Designing a minibinder against a thioredoxin domain-containing protein

The starting design was a helical minibinder of 64 residues, with its first helix laid against surface loops of a thioredoxin domain-containing protein from Gemmatimonadota. All structures and effects described here came from structure prediction, not measurement, and real binding may differ.

Target sequence: MLRFLPRDVRGVEVGDRLPAYSAPSLSGQEVSFDDHLGEVVLINLWATWCGPCLDEMPSIQSAYERFRGRGFTVLAVSVDAGPGHGEEVSDFVSEQGLDFPVLLDPENRVGRMLRTFGVPERFVLDREGRIVKRVIGATDWDGPENRALIEQLLRM

Starting design: DEEELILRYINMAEFMIMRFLKMNGGKIDSEALIEEFKDDIEDYEDDEKELAIKILKELIKLVQ

Backbone model:
Amino acid sequence: MLRFLPRDVRGVEVGDRLPAYSAPSLSGQEVSFDDHLGEVVLINLWATWCGPCLDEMPSIQSAYERFRGRGFTVLAVSVDAGPGHGEEVSDFVSEQGLDFPVLLDPENRVGRMLRTFGVPERFVLDREGRIVKRVIGATDWDGPENRALIEQLLRM
Amino acid sequence: DEEELILRYINMAEFMIMRFLKMNGGKIDSEALIEEFKDDIEDYEDDEKELAIKILKELIKLVQ
């Protein structure tokens, strides 16, 4: 018997404002979602062991380089856990030349808050912190569709 | 979409397994992992929990 379940009881949806959240960056600075109100934000939940997460990092970096300084940023939240997680994340970021902000969340607080419990998870926020797109499956973050979306959101 | 929901629960199960392995030296304690997962989804509807837990149990069998 097929069952349909209400999506509203499991977390955030398009149109919602993200809940309050903060985590330390790789440099140790505490960064919150609210610090970036006024900017268009790509929220990226990832881990160094997640192949699909790693596969999309180059296009995220490319989009970041294209739009940084125009009111766009990326908050890439690592949910790597266990001993040495911070070093693993830092090493990957350095080796891949990733310049966007990276946060550490070894307890997966962000996943529990958003009720996702998986990676990759990607949300595009408008300047007011509302979710305008939740991405499922692979995408090219610097492809024409995503460029157009980001440009549209920046003009709002 | 029901297929989309099943794929989501598969992704959740894979995530929980990978985190458990990373935190526990590459070892699986099926009972502990299932109990941790149940705690994480405690507020899900009963039929959601049943399906998600069933999927987790199946994936645990595959990684033994």
């Amino acid at each position: 018997m097929l069952r349909f379940l209400p999506r509203d009881v499991r977390g955030v949806e398009v149109g919602d404002r993200l809940p309050a959240y903060s985590a330390p960056s790789l440099s140790g600075q505490e960064v919150s979602f609210d610090d970036h109100l006024g900017e268009v934000v790509l929220i990226n939940l990832w881990a160094t062991w997640c192949g699909p997460c790693l596969d999309e990092m180059p296009s995220i970096q490319s989009a970041y380089e294209r739009f940084r300084g125009r009111g766009f940023t990326v908050l890439a939240v690592s949910v790597d856990a266990g001993p040495g997680h911070g070093e693993e994340v830092s090493d990957f970021v350095s080796e891949q030349g990733l310049d966007f902000p990276v946060l550490l969340d070894p307890e997966n607080r962000v996943g529990r808050m958003l009720r996702t419990f998986g990676v990759p998870e990607r949300f595009v926020l408008d300047r007011e912190g509302r979710i305008v797109k939740r991405v499922i499956g692979a995408t090219d973050w610097d492809g024409p569709e995503n460029r157009a979306l980001i440009e549209q959101l920046l003009r709002m | 979409d029901e297929e989309e929901l099943i794929l989501r629960y598969i992704n959740m199960a894979e995530f929980m397994i990978m985190r458990f392995l990373k935190m526990n030296g590459g070892k699986i304690d099926s009972e502990a992992l299932i109990e941790e997962f149940k705690d994480d989804i405690e507020d899900y509807e009963d039929d959601e929990k049943e399906l998600a837990i069933k999927i987790l149990k199946e994936l645990i069998k595959l990684v033994q």

The binder's F15 sat among target W49, V79, N108 and F117 to V119. Binder M12 lay on target F117, M18 and K22 on target W49, and M23 on target A81. Binder R19 hydrogen-bonded to the target backbone, R8 lay near target R10 and R134, and D40, D43 and E48 formed salt bridges with target arginines. Each candidate was compared with the parent sequence, the best design up to that point. Swaps always refer to the binder.

The first candidate, M23E + E36D, was predicted to impair binding severely. M23 had rested on target A81 and E36 had only grazed target R112, but the variant could not be placed reliably. A charge beside alanine may have been costly, though the swaps were not tested separately.

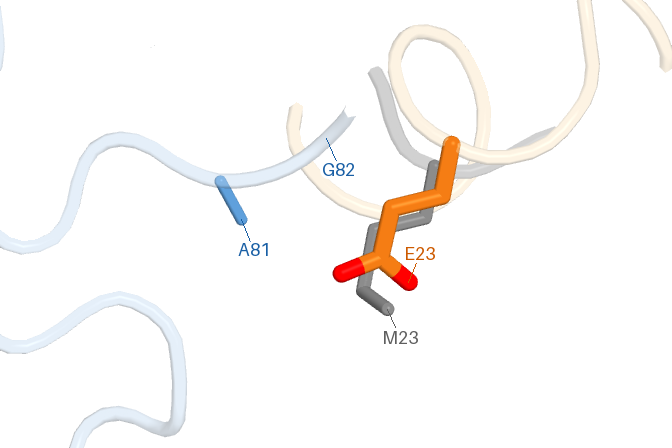
M23E near target A81 and G82, with the old side chain gray, the new one orange and target residues blue. Dashes in these pictures mark polar contacts in a single prediction; the text follows the consensus of the predictions, so the two can differ.

With R8D + M18F, predicted binding was greatly reduced. Aspartate might have been expected to suit target R10 and R134 better than arginine, while phenylalanine replaced a flexible methionine on target W49. No dependable pose emerged to show which swap was responsible.

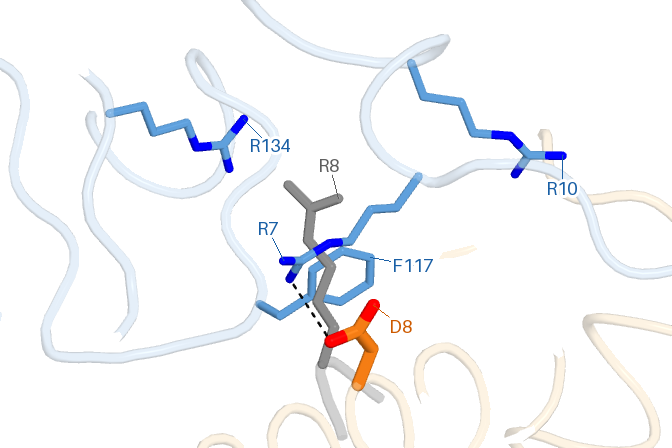
R8D with target R7, R10, F117 and R134.

R8L was predicted to improve binding and became the parent sequence. Where arginine had faced like charges, leucine packed against target F4, F117 and I136, suggesting relief of repulsion and burial of nonpolar surface. The binder shifted: Y9 reached target F117, and N11 and M12 hydrogen-bonded to its backbone, while F15 and D40 lost touch with it.

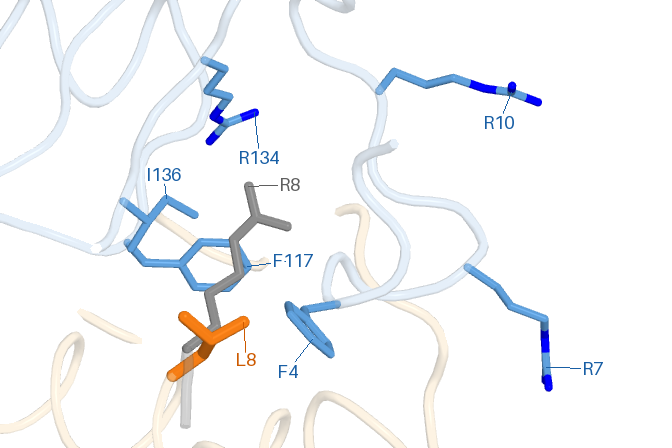
R8L with target F4, R10, F117, R134 and I136.

Predicted affinity decreased with L5W + N11S. Tryptophan extended a contact with target F4 to target L5 and P6, but serine lost asparagine's hydrogen bond to the backbone of target F117, and binder Y9 left that residue. The added packing apparently did not compensate.

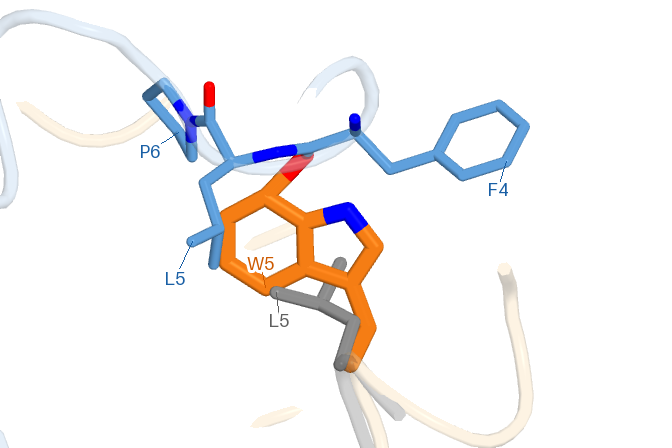
L5W with target F4, L5 and P6.

E4D + Y44G was predicted to destabilize the complex. Aspartate gained a contact with target F4, but glycine gave up the tyrosine's packing on target V9. Binder L8 and Y9 also lost target I136 and F117, respectively, so the nonpolar contact may have loosened more widely.

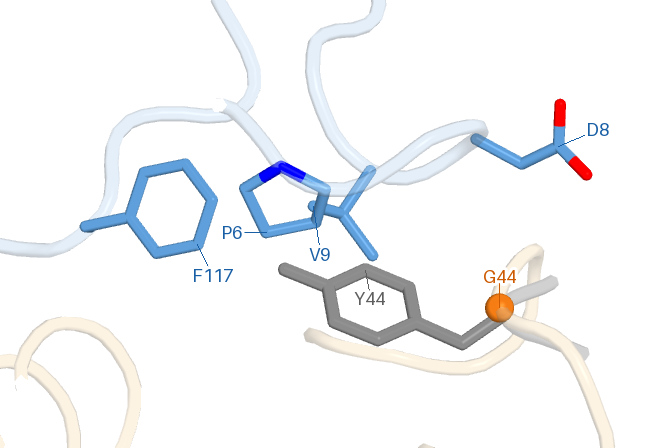
Y44G with target P6, D8, V9 and F117.

R19E sharply reduced predicted binding. Arginine had hydrogen-bonded to the backbone of target P106 and lain against E107 and N108, whereas the variant had no trustworthy pose. Glutamate cannot donate that bond and was probably repelled by target E107.

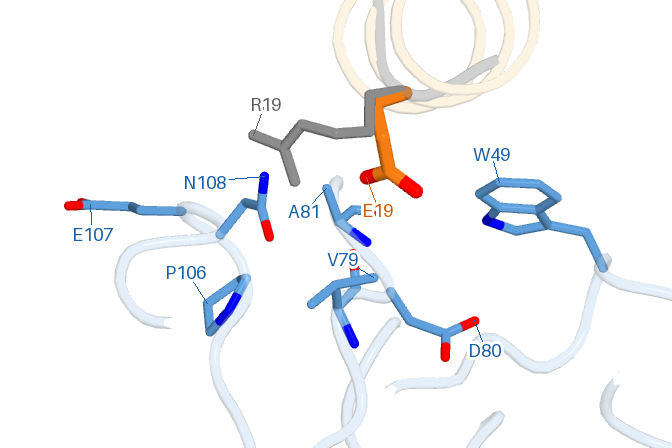
R19E, overlaid on the earlier pose, with target V79, P106, E107 and N108.

Predicted affinity increased with D40Y, which was carried forward. Aspartate had by now only brushed target R112. Tyrosine packed on target G111 and R112 and hydrogen-bonded to G111 and T116, while binder D39 gained a salt bridge with target R112. A ring tipped with a hydroxyl seemed to suit a site offering both packing surface and polar backbone.

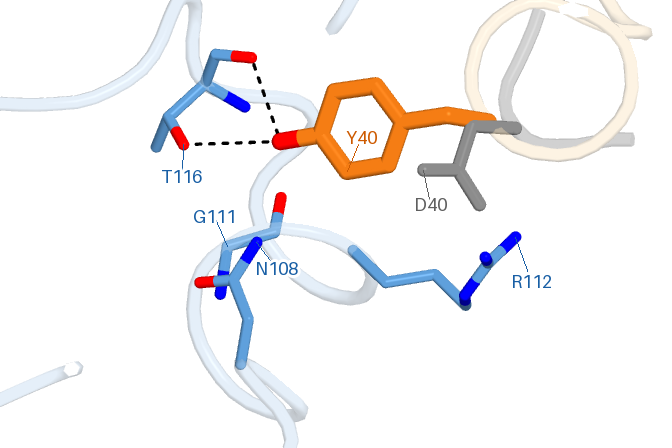
D40Y with target N108, G111, R112 and T116.

K22Q was predicted to impair binding markedly. Lysine had simply lain on target W49, and glutamine added hydrogen bonds to target W49, D80 and A81. Farther along the helix, however, L8 lost target I136, and Y9 and M12 lost contacts with target F117. The local gain may have come at the expense of the helix's overall seating.

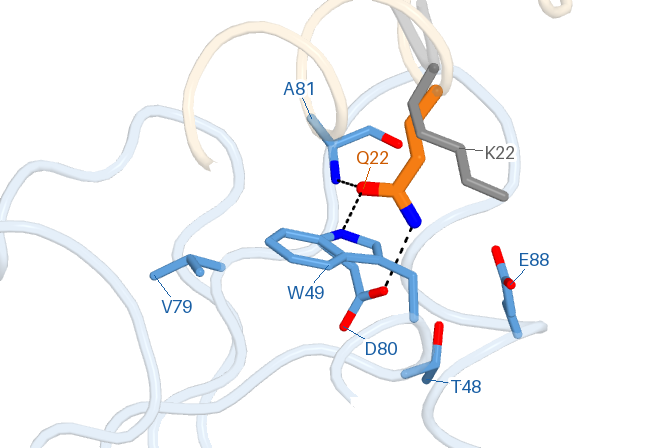
K22Q with target W49, D80, A81 and E88.

For N11S alone, predicted binding was reduced. Serine made no lasting contact, and the hydrogen bonds from both N11 and M12 to the backbone of target F117 disappeared. Serine was probably too short, which could also account for the result with L5W + N11S.

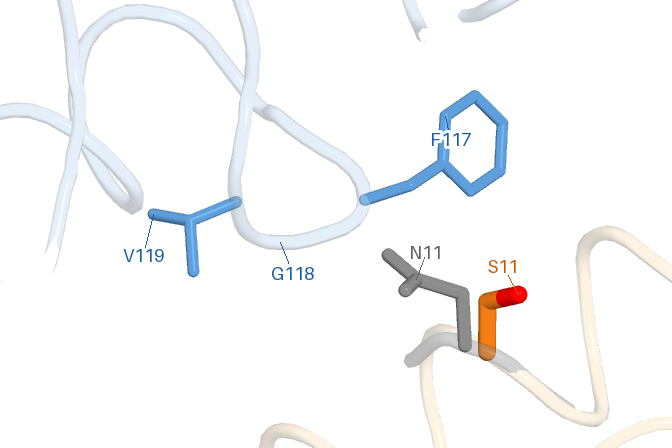
N11S with target F117, G118 and V119.

M12L + K22Q was predicted to destabilize the complex strongly. The binder took a different pose, with position 12 moving from target F117 to Q152 and position 22 from target W49 to R130. Given its effect alone, K22Q was the likelier cause.

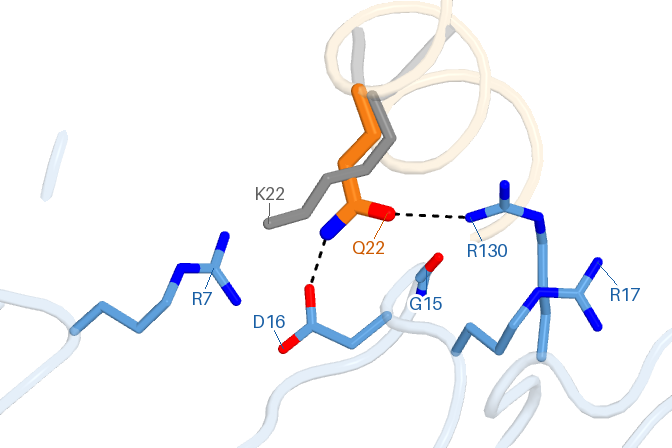
K22Q, with the old binder overlaid on the new pose, near target D16, R17 and R130.

I10K + M12L was predicted to stabilize the complex, and both swaps entered the parent sequence. Position 10 had no stable target contact before or after, and leucine kept methionine's packing and backbone hydrogen bond with target F117. Binder R19 exchanged a bond to target V79 for contacts with A81 and E107. The contacts did not clearly explain the gain, and neither swap was tested alone.

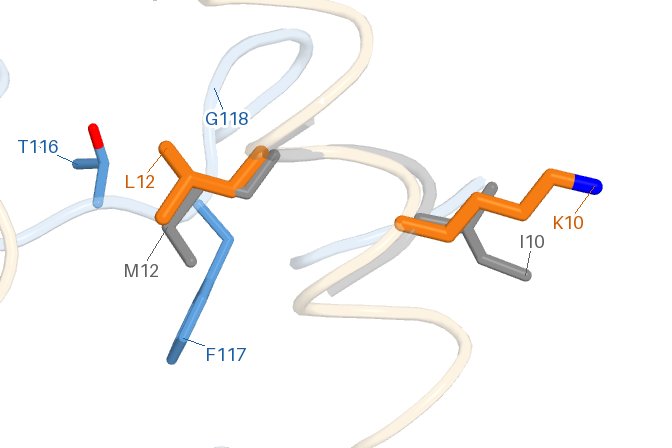
M12L and I10K with target T116, F117 and G118.

Predicted affinity decreased steeply with F15L + K22R. F15 had nestled among target W49, V79, N108, G118 and V119, and K22 had lain on target W49, but the variant found no convincing placement. Leucine may have underfilled the pocket, although arginine could also have contributed.

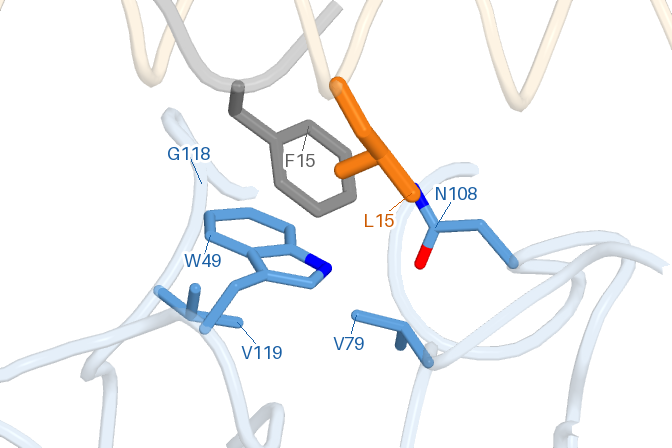
F15L with target W49, V79, N108, G118 and V119.

L12G was predicted to impair binding greatly. Glycine only skimmed target F117 and G118, losing leucine's packing and backbone hydrogen bond. Binder L8 left target F117 and N11 lost its backbone bonds, despite F37 and I41 moving onto that ring. A nonpolar, helix-favoring side chain at position 12 probably supported this whole stretch.

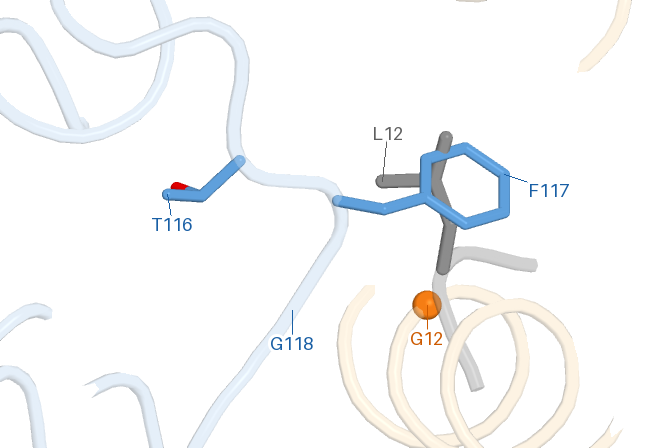
L12G with target T116, F117 and G118.

Under Y40R, predicted binding was much reduced. Arginine kept a hydrogen bond to the backbone of target T116 but abandoned G111 and R112 and lay against the like-charged R115. Binder R19 also lost target A81 and E107. Repulsion and lost ring packing were plausible causes.

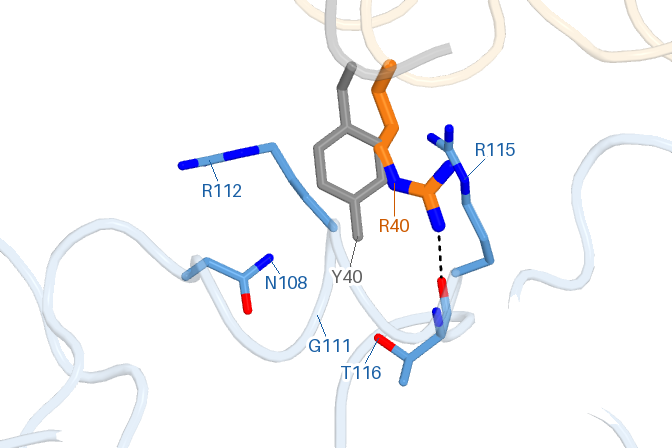
Y40R with target G111, R112, R115 and T116.

F15I on its own brought a large decrease in predicted affinity. The ring's contacts around target W49 and V119 gave way to an unresolved pose. Like leucine, isoleucine is nonpolar but smaller and not flat, so the pocket appeared to need more than hydrophobicity.

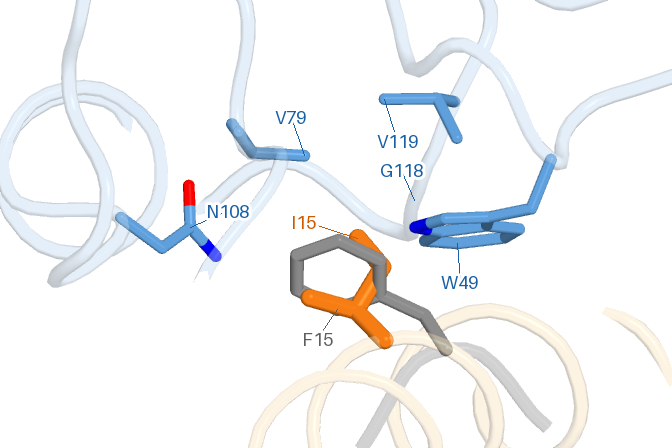
F15I with target W49, V79, N108, G118 and V119.

R19Y was predicted to impair binding. Tyrosine preserved the packing on target A81 and E107 and the hydrogen bond to the P106 backbone, but lost the bond to the E107 backbone. With R19E, this suggested a preference for a positive side chain that donates hydrogen bonds.

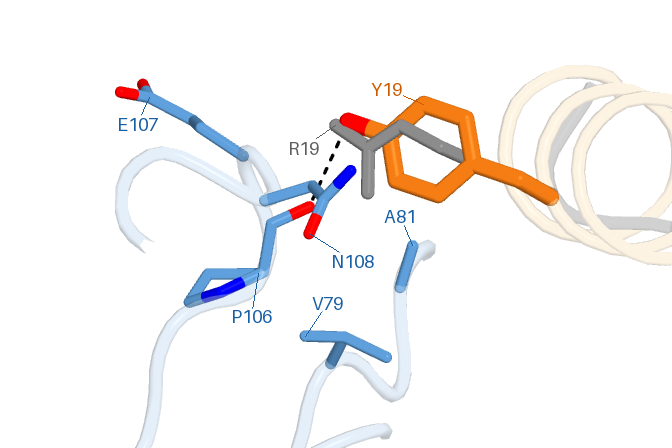
R19Y with target A81, P106, E107 and N108.

L5A + Y40R was predicted to destabilize the complex substantially. Alanine touched target F4 where leucine had packed on P6, and arginine again left target G111 and R112 for R115. Y40R alone had been similarly damaging, so little could be inferred about L5A.

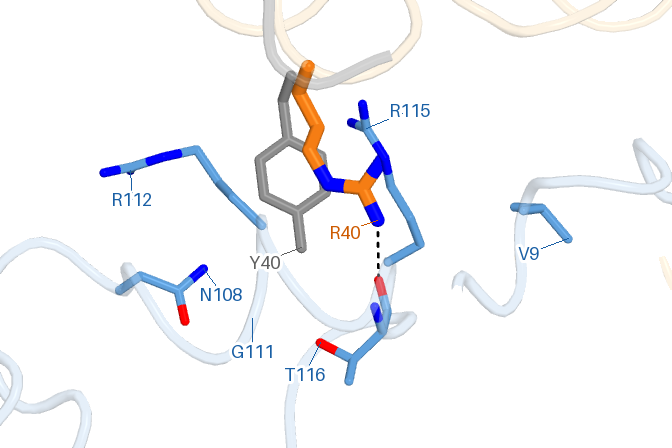
Y40R with target G111, R112, R115 and T116.

Predicted binding was heavily reduced by L8F + M23L. Leucine 23 still lay on target A81, but phenylalanine 8 traded target P6 and I136 for T116 while keeping F117. The pose shifted, and binder N11 lost its bonds to the target backbone. The ring may have been too bulky, though M23L could not be excluded as a cause.

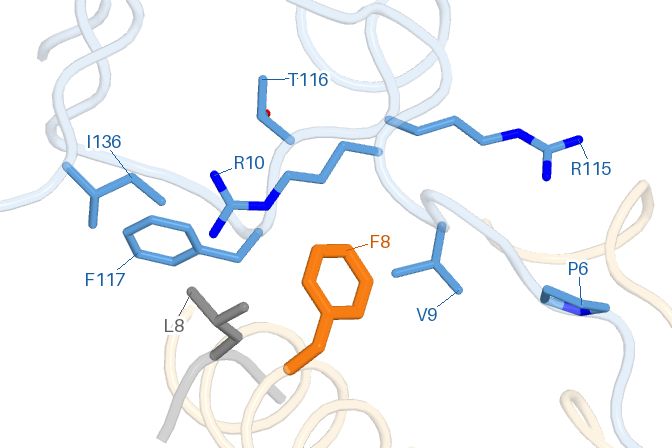
L8F with target P6, T116, F117 and I136.

The best design overall carried R8L + I10K + M12L + D40Y. Its predicted binding was greatly improved over the start, and its interface was modelled with confidence.

Final design: DEEELILLYKNLAEFMIMRFLKMNGGKIDSEALIEEFKDYIEDYEDDEKELAIKILKELIKLVQ

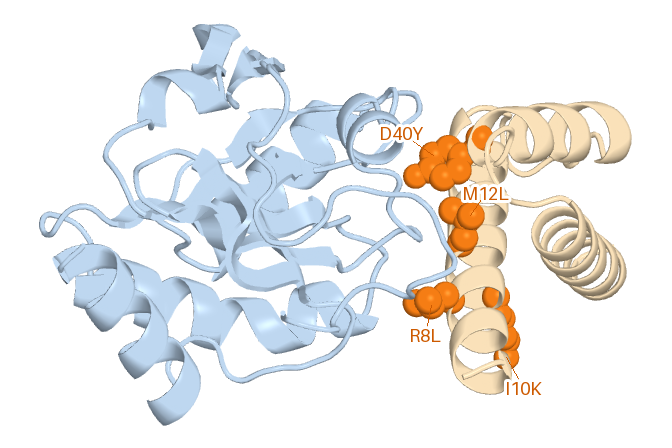
The final complex, with the target pale blue, the binder pale orange and the side chains changed from the start as orange spheres.

For this target, the predictions favored a first helix anchored by phenylalanine at 15, in the pocket beside target W49 and V119. They favored medium-sized nonpolar residues at 8 and 12 around target F117, with asparagine at 11 reaching the neighboring backbone. Arginine at 19 suited target P106 and E107, lysine at 22 was best retained on target W49, and tyrosine at 40 combined packing with hydrogen bonds from target G111 to T116. Acidic residues at 39, 43 and 45 paired with the target's arginines. The changes to avoid were positive charge at 8 or 40, negative charge at 19, smaller side chains at 11, 12 or 15, and swaps such as K22Q that added local contacts while loosening those around target F117.